The surface this nanobody covers is mostly helical, a mix of hydrophobic and charged side chains toward the C-terminal end of an antitoxin Xre-like helix-turn-helix domain-containing protein from Bacteroidota. Every structure and binding outcome here is a computed prediction, and none is measured.

Target: MKTINYRKPESTPLQVAAEPAVLYLTKHQAATFAIEDFNTLSEKLPFTQAEWAAILHISDRTLQRYLKEQKPFEGLYAEHLYQLENMAVLGIQVFGNEVNLIEWLRSEKVVLDETIGFSTLHSFWGVKLICNELGRIEYGVYI

Starting binder: DVQLQASGGGSVQAGGSLRLSCVASQNISSFSYVGWYRQVPGSQRERVALIADSIINYAGSVEGRFTISRDNAKNSIYLQMNNLKPEDSAVYYCRALGSDNYWGQGTQVTVSS

Numbering runs sequentially along each chain, not by an antibody scheme. Mutations always belong to the binder, and the residues they contact belong to the target. The starting binder is the initial running best.

The first candidate combines Y33F and S54T. In CDR1, Y33 hydrogen-bonds to the target's W104 and E133 and rests against I137, while S54 in CDR2 hydrogen-bonds to E103. Introducing the pair sharply lowers predicted affinity, and no reliable pose emerges. Phenylalanine keeps a bulky ring without its polar tip, and threonine adds a methyl group, so either could be responsible.

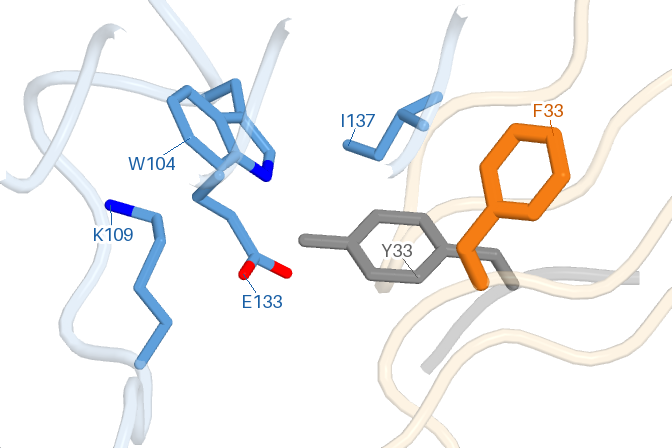
Y33F beside target W104, K109, E133 and I137, with the old side chain gray, the new one orange and target residues blue. Here and below, any dashes link polar atoms that lie close in one sampled model; the description keeps to bonds found in a majority of the models.

Next come S32D and Y33V. S32 has no stable contact, whereas Y33 reaches W104, E133 and I137. This variant wins on predicted affinity and becomes the running best. D32 now hydrogen-bonds to W104 and lies against K109, though near the like-charged E133, and V33 keeps the I137 contact. The aspartate appears to inherit part of the tyrosine's polar role, leaving valine the hydrophobic part. Elsewhere, the binder's N101 gains a backbone partner in Y142, its L50 leaves I137, and its D53 ends up near E103.

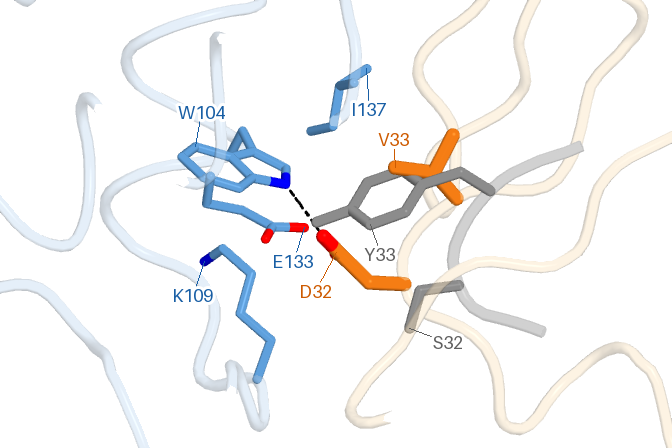
S32D and Y33V with target W104, K109, E133 and I137.

L50H and R95W alter a CDR2 leucine lying against the target's F95 and a CDR3 arginine that hydrogen-bonds to the backbone of R136 and V141. The variant's modelled binding falls far short of the running best, with no dependable pose. Histidine brings polarity to a hydrophobic contact, and tryptophan probably cannot reproduce arginine's bonds to backbone carbonyls.

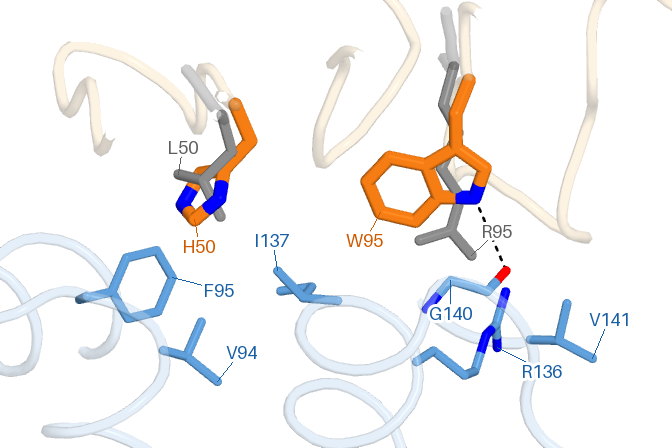
L50H and R95W amid target V94, F95, R136, I137, G140 and V141.

Another candidate pairs L50F with I55V. Both original residues touch F95, and I55 also meets the target's N100, E103 and W104. Relative to the running best, it probably binds much worse, and its placement is uncertain. Both mutations stay hydrophobic, which suggests that shape matters here: the ring may crowd F95, or valine may leave a gap.

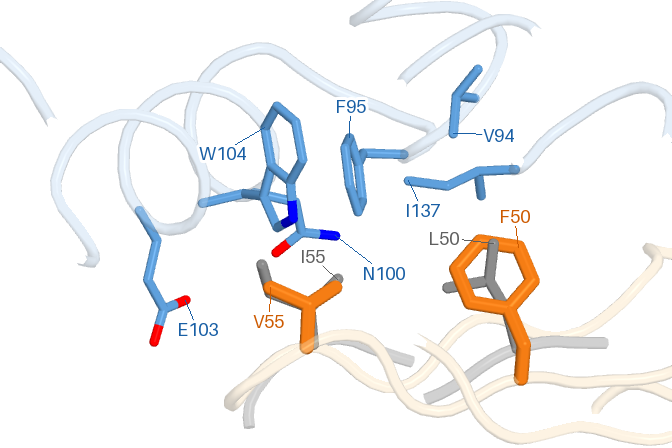
L50F and I55V with target V94, F95, N100, E103, W104 and I137.

D32E, N57D and G98N arrive together. D32 bonds to W104 beside K109, N57 bonds to the V94 backbone and lies on F95, and G98 grazes V110 and R136. This form is expected to grip far less tightly and has no trustworthy pose. One plausible cost is at position 57, since aspartate cannot donate a hydrogen bond to a backbone carbonyl as asparagine can.

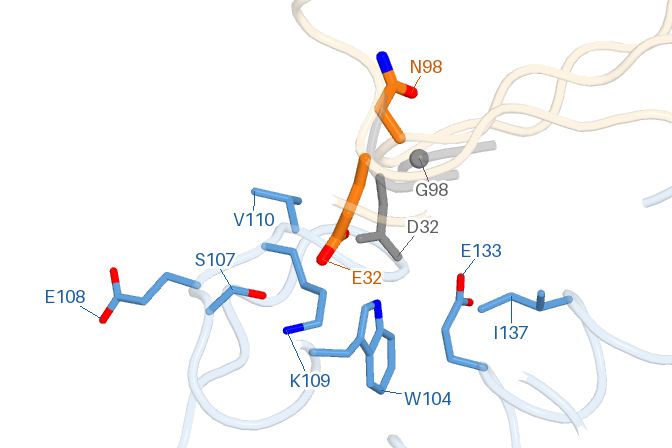
D32E and G98N, laid onto the earlier design's pose, near target W104, K109, V110 and E133.

S54D, N57H and N101F replace three hydrogen-bonding residues: S54 engages E103, N57 the V94 backbone, and N101 of CDR3 the backbone from V141 to I143. Introducing them greatly reduces predicted affinity and leaves the pose unresolved. An aspartate facing E103 would likely be repelled, although the two new rings may also fit poorly.

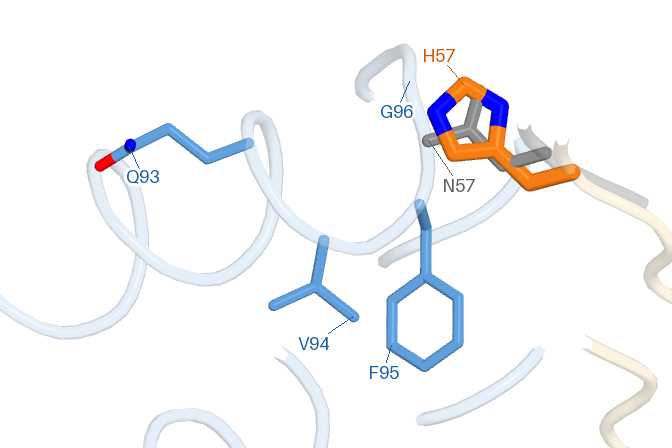
N57H beside target Q93, V94, F95 and G96.

N101W changes only the asparagine that bonds along the V141 to I143 backbone and touches I143. Against the running best, it loses on predicted affinity. The tryptophan settles against R136 and V141 without those hydrogen bonds, and the binder's R95 gains contact with G140. Added bulk seems a poor exchange for a small polar side chain here.

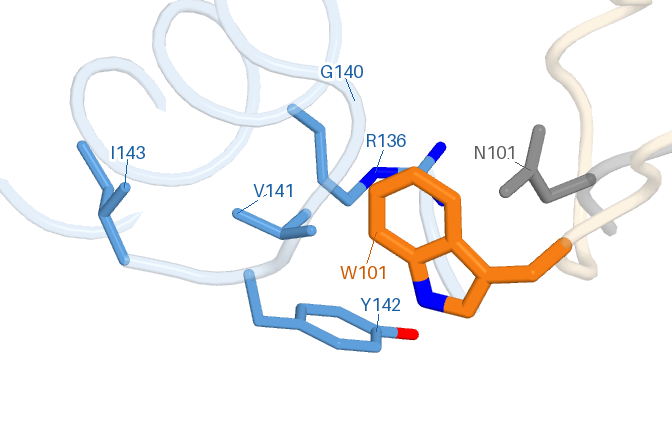
N101W with target R136, G140, V141, Y142 and I143.

A52E replaces a CDR2 alanine that only brushes F95 and W104. Its computed binding underperforms the running best by a wide margin, and no convincing pose is found. Because the mutation stands alone, the loss belongs to this position, where a long, charged side chain probably fits badly beside aromatic rings.

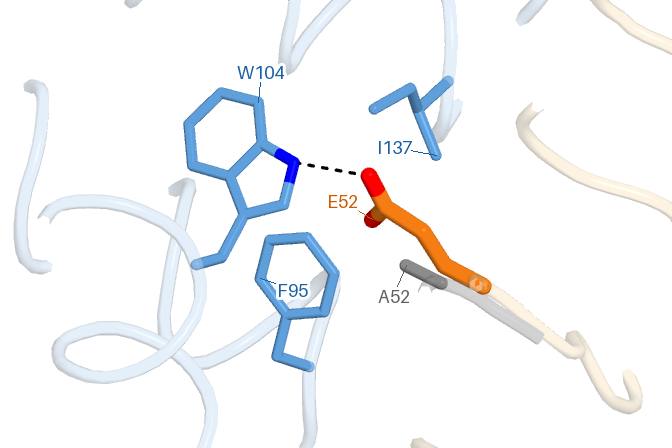
A52E near target F95, W104 and I137.

V33F, N57V and L97M follow. V33 and CDR3's L97 both rest on I137, while N57 contacts F95 and the V94 backbone. The combination probably binds much worse than the running best, with no reliable placement. Larger or longer side chains may disturb the fit around I137, and valine at 57 has no hydrogen-bonding group.

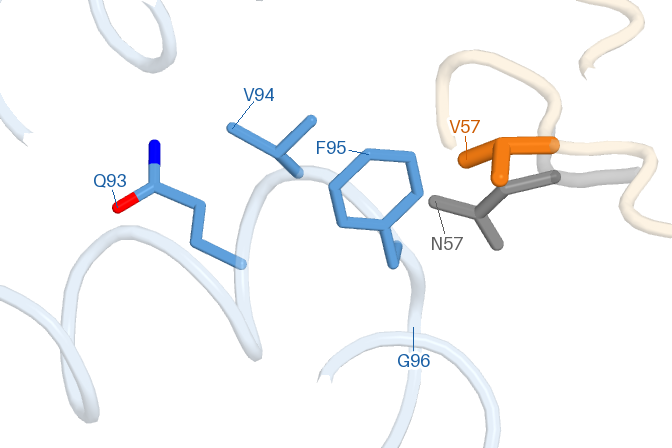
N57V with target Q93, V94, F95 and G96.

A52S comes with D100S and N101D. A52 brushes F95 and W104, the binder's D100 has no lasting partner, and N101 bonds to the V141 to I143 backbone. This form is predicted to grip more tightly and becomes the running best. S52 keeps the same light touch, S100 grazes L112, D101 grazes L112 and R136, and N57 adds a bond to the Q93 backbone. These modest contacts do not clearly explain the gain, though moving the negative charge toward R136 may help. N101's backbone bonds appear dispensable in this combination.

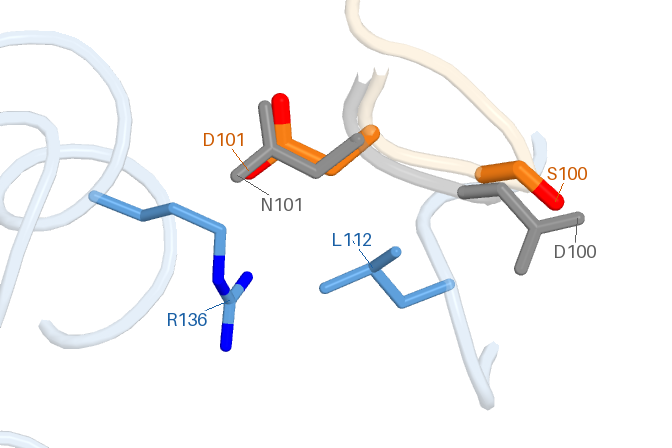
D100S and N101D near target L112 and R136, with the old binder laid onto the new pose.

S52F and N57V change the serine skimming F95 and W104 and the asparagine that lies on F95 and bonds to the Q93 and V94 backbone. Introducing them lowers predicted affinity steeply. F52 presses against both aromatics and the binder's D101 forms a salt bridge with R136, but V57 retains only the F95 contact. D32 also loses W104 and V33 loses I137, suggesting that the new ring may push CDR1 away.

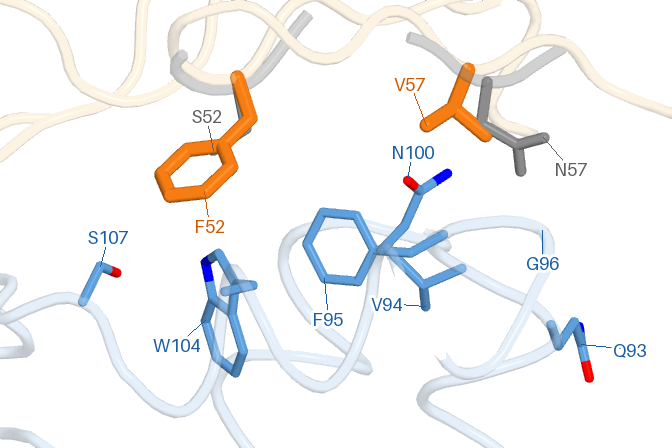
S52F and N57V with target Q93, V94, F95, G96, N100 and W104.

The next candidate carries D32S, G98S and S99N. D32 engages W104 and K109, G98 makes a backbone-to-backbone hydrogen bond with L112, and S99 skims V110 and L112. Against the running best, it loses heavily on predicted affinity. N99 hydrogen-bonds to L112 and D113, and the backbone of S98 bonds to R136, but S32 holds nothing consistently. The new CDR3 bonds apparently cannot make up for what D32 and G98 provided.

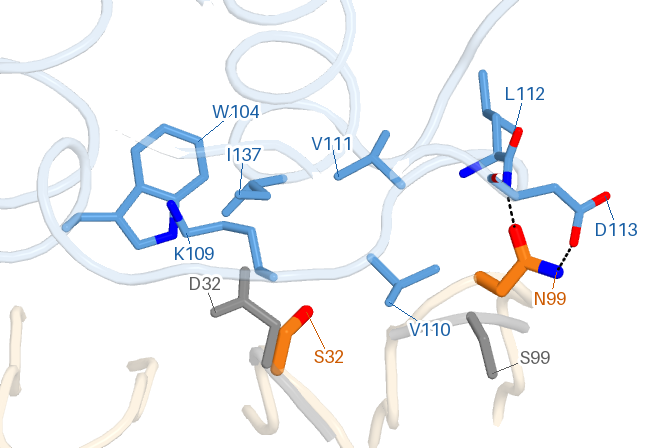
D32S and S99N with target W104, K109, V110, L112 and D113.

D53G removes a CDR2 aspartate that sits near the target's negatively charged E103. The variant's modelled binding outperforms the running best, which it replaces. Glycine makes no stable contact, so the likely benefit is relief from charge repulsion, perhaps helped by a more flexible loop.

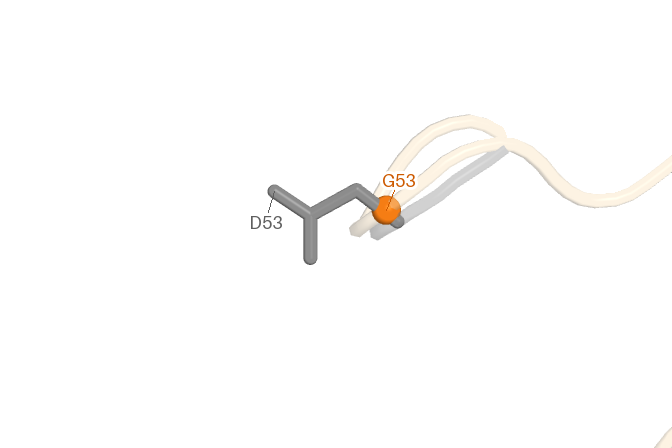
D53G, with no target residue close enough to be drawn.

D32Y, V33A and S99F alter the aspartate on W104 and K109, the valine on I137, and a serine grazing V110. Relative to the running best, this candidate probably binds much worse. Y32 spreads over W104, K109, V111, E133 and I137 and hydrogen-bonds to E133, while F99 lies on D113 and bonds backbone to backbone with L112. The binder's L50 and D101 also reach I137 and R136, respectively. These additions do not explain the drop, but A33 loses I137 and the hydrogen bond to W104 is gone, either of which may matter more.

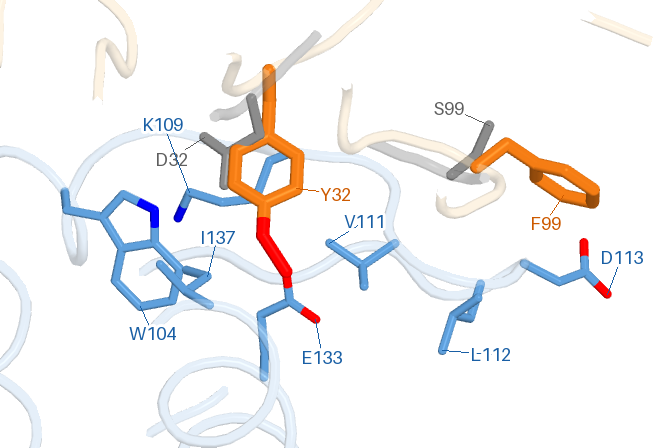
D32Y and S99F with target W104, K109, V111, L112, D113, E133 and I137.

S52N and L97F enlarge the serine next to F95 and W104 and the leucine resting on I137. This form is expected to grip much less tightly, and its pose is undetermined. Crowding at either site is plausible, in keeping with the other enlargements at 52 and the earlier candidate containing L97M.

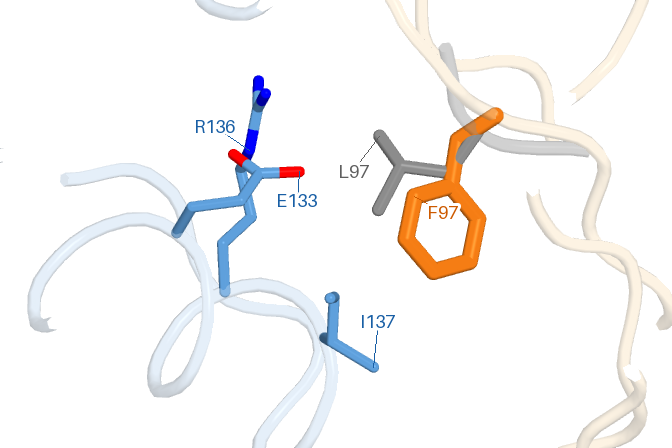
L97F, laid onto the earlier design's pose, beside target E133, R136 and I137.

The overall best carries S32D, Y33V, A52S, D53G, D100S and N101D. It is predicted to bind far better than the starting binder, with a confidently modelled interface.

Final binder: DVQLQASGGGSVQAGGSLRLSCVASQNISSFDVVGWYRQVPGSQRERVALISGSIINYAGSVEGRFTISRDNAKNSIYLQMNNLKPEDSAVYYCRALGSSDYWGQGTQVTVSS

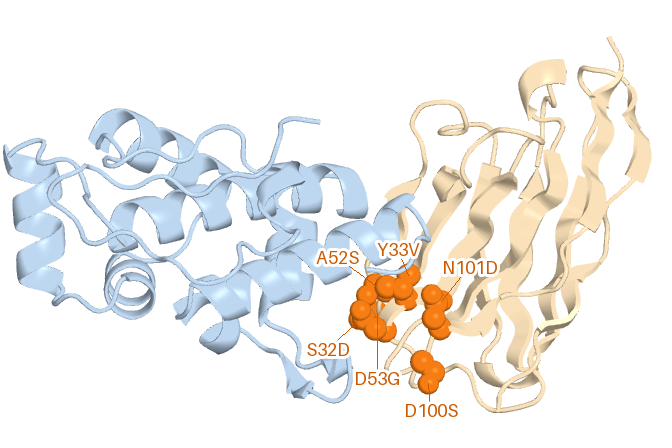
The final complex, target pale blue and binder pale orange, with side chains that differ from the start as orange spheres.

The predictions favor aliphatic side chains on this target's hydrophobic patches: the binder's L50 and I55 on F95, with I55 also on W104, and its V33 and L97 on I137. Around them, they favor short polar residues, namely D32 for W104 and K109, S54 for E103, and N57 for the Q93 and V94 backbone. The binder's R95 bonds to the backbone of R136 and I137. Its framework contributes too, though it was never varied: Y37 bonds to the I137 backbone, R47 engages Q93 and forms a salt bridge with E138, and W103 rests on G140.

The predictions also favor a small residue at binder position 52 and glycine at 53. They argue against negative charge near the target's E103, glutamate at 52 and tryptophan at 101. Replacing N57 or placing aromatic rings at 32, 50 or 97 also looks unfavorable, though that evidence comes only from combined mutations.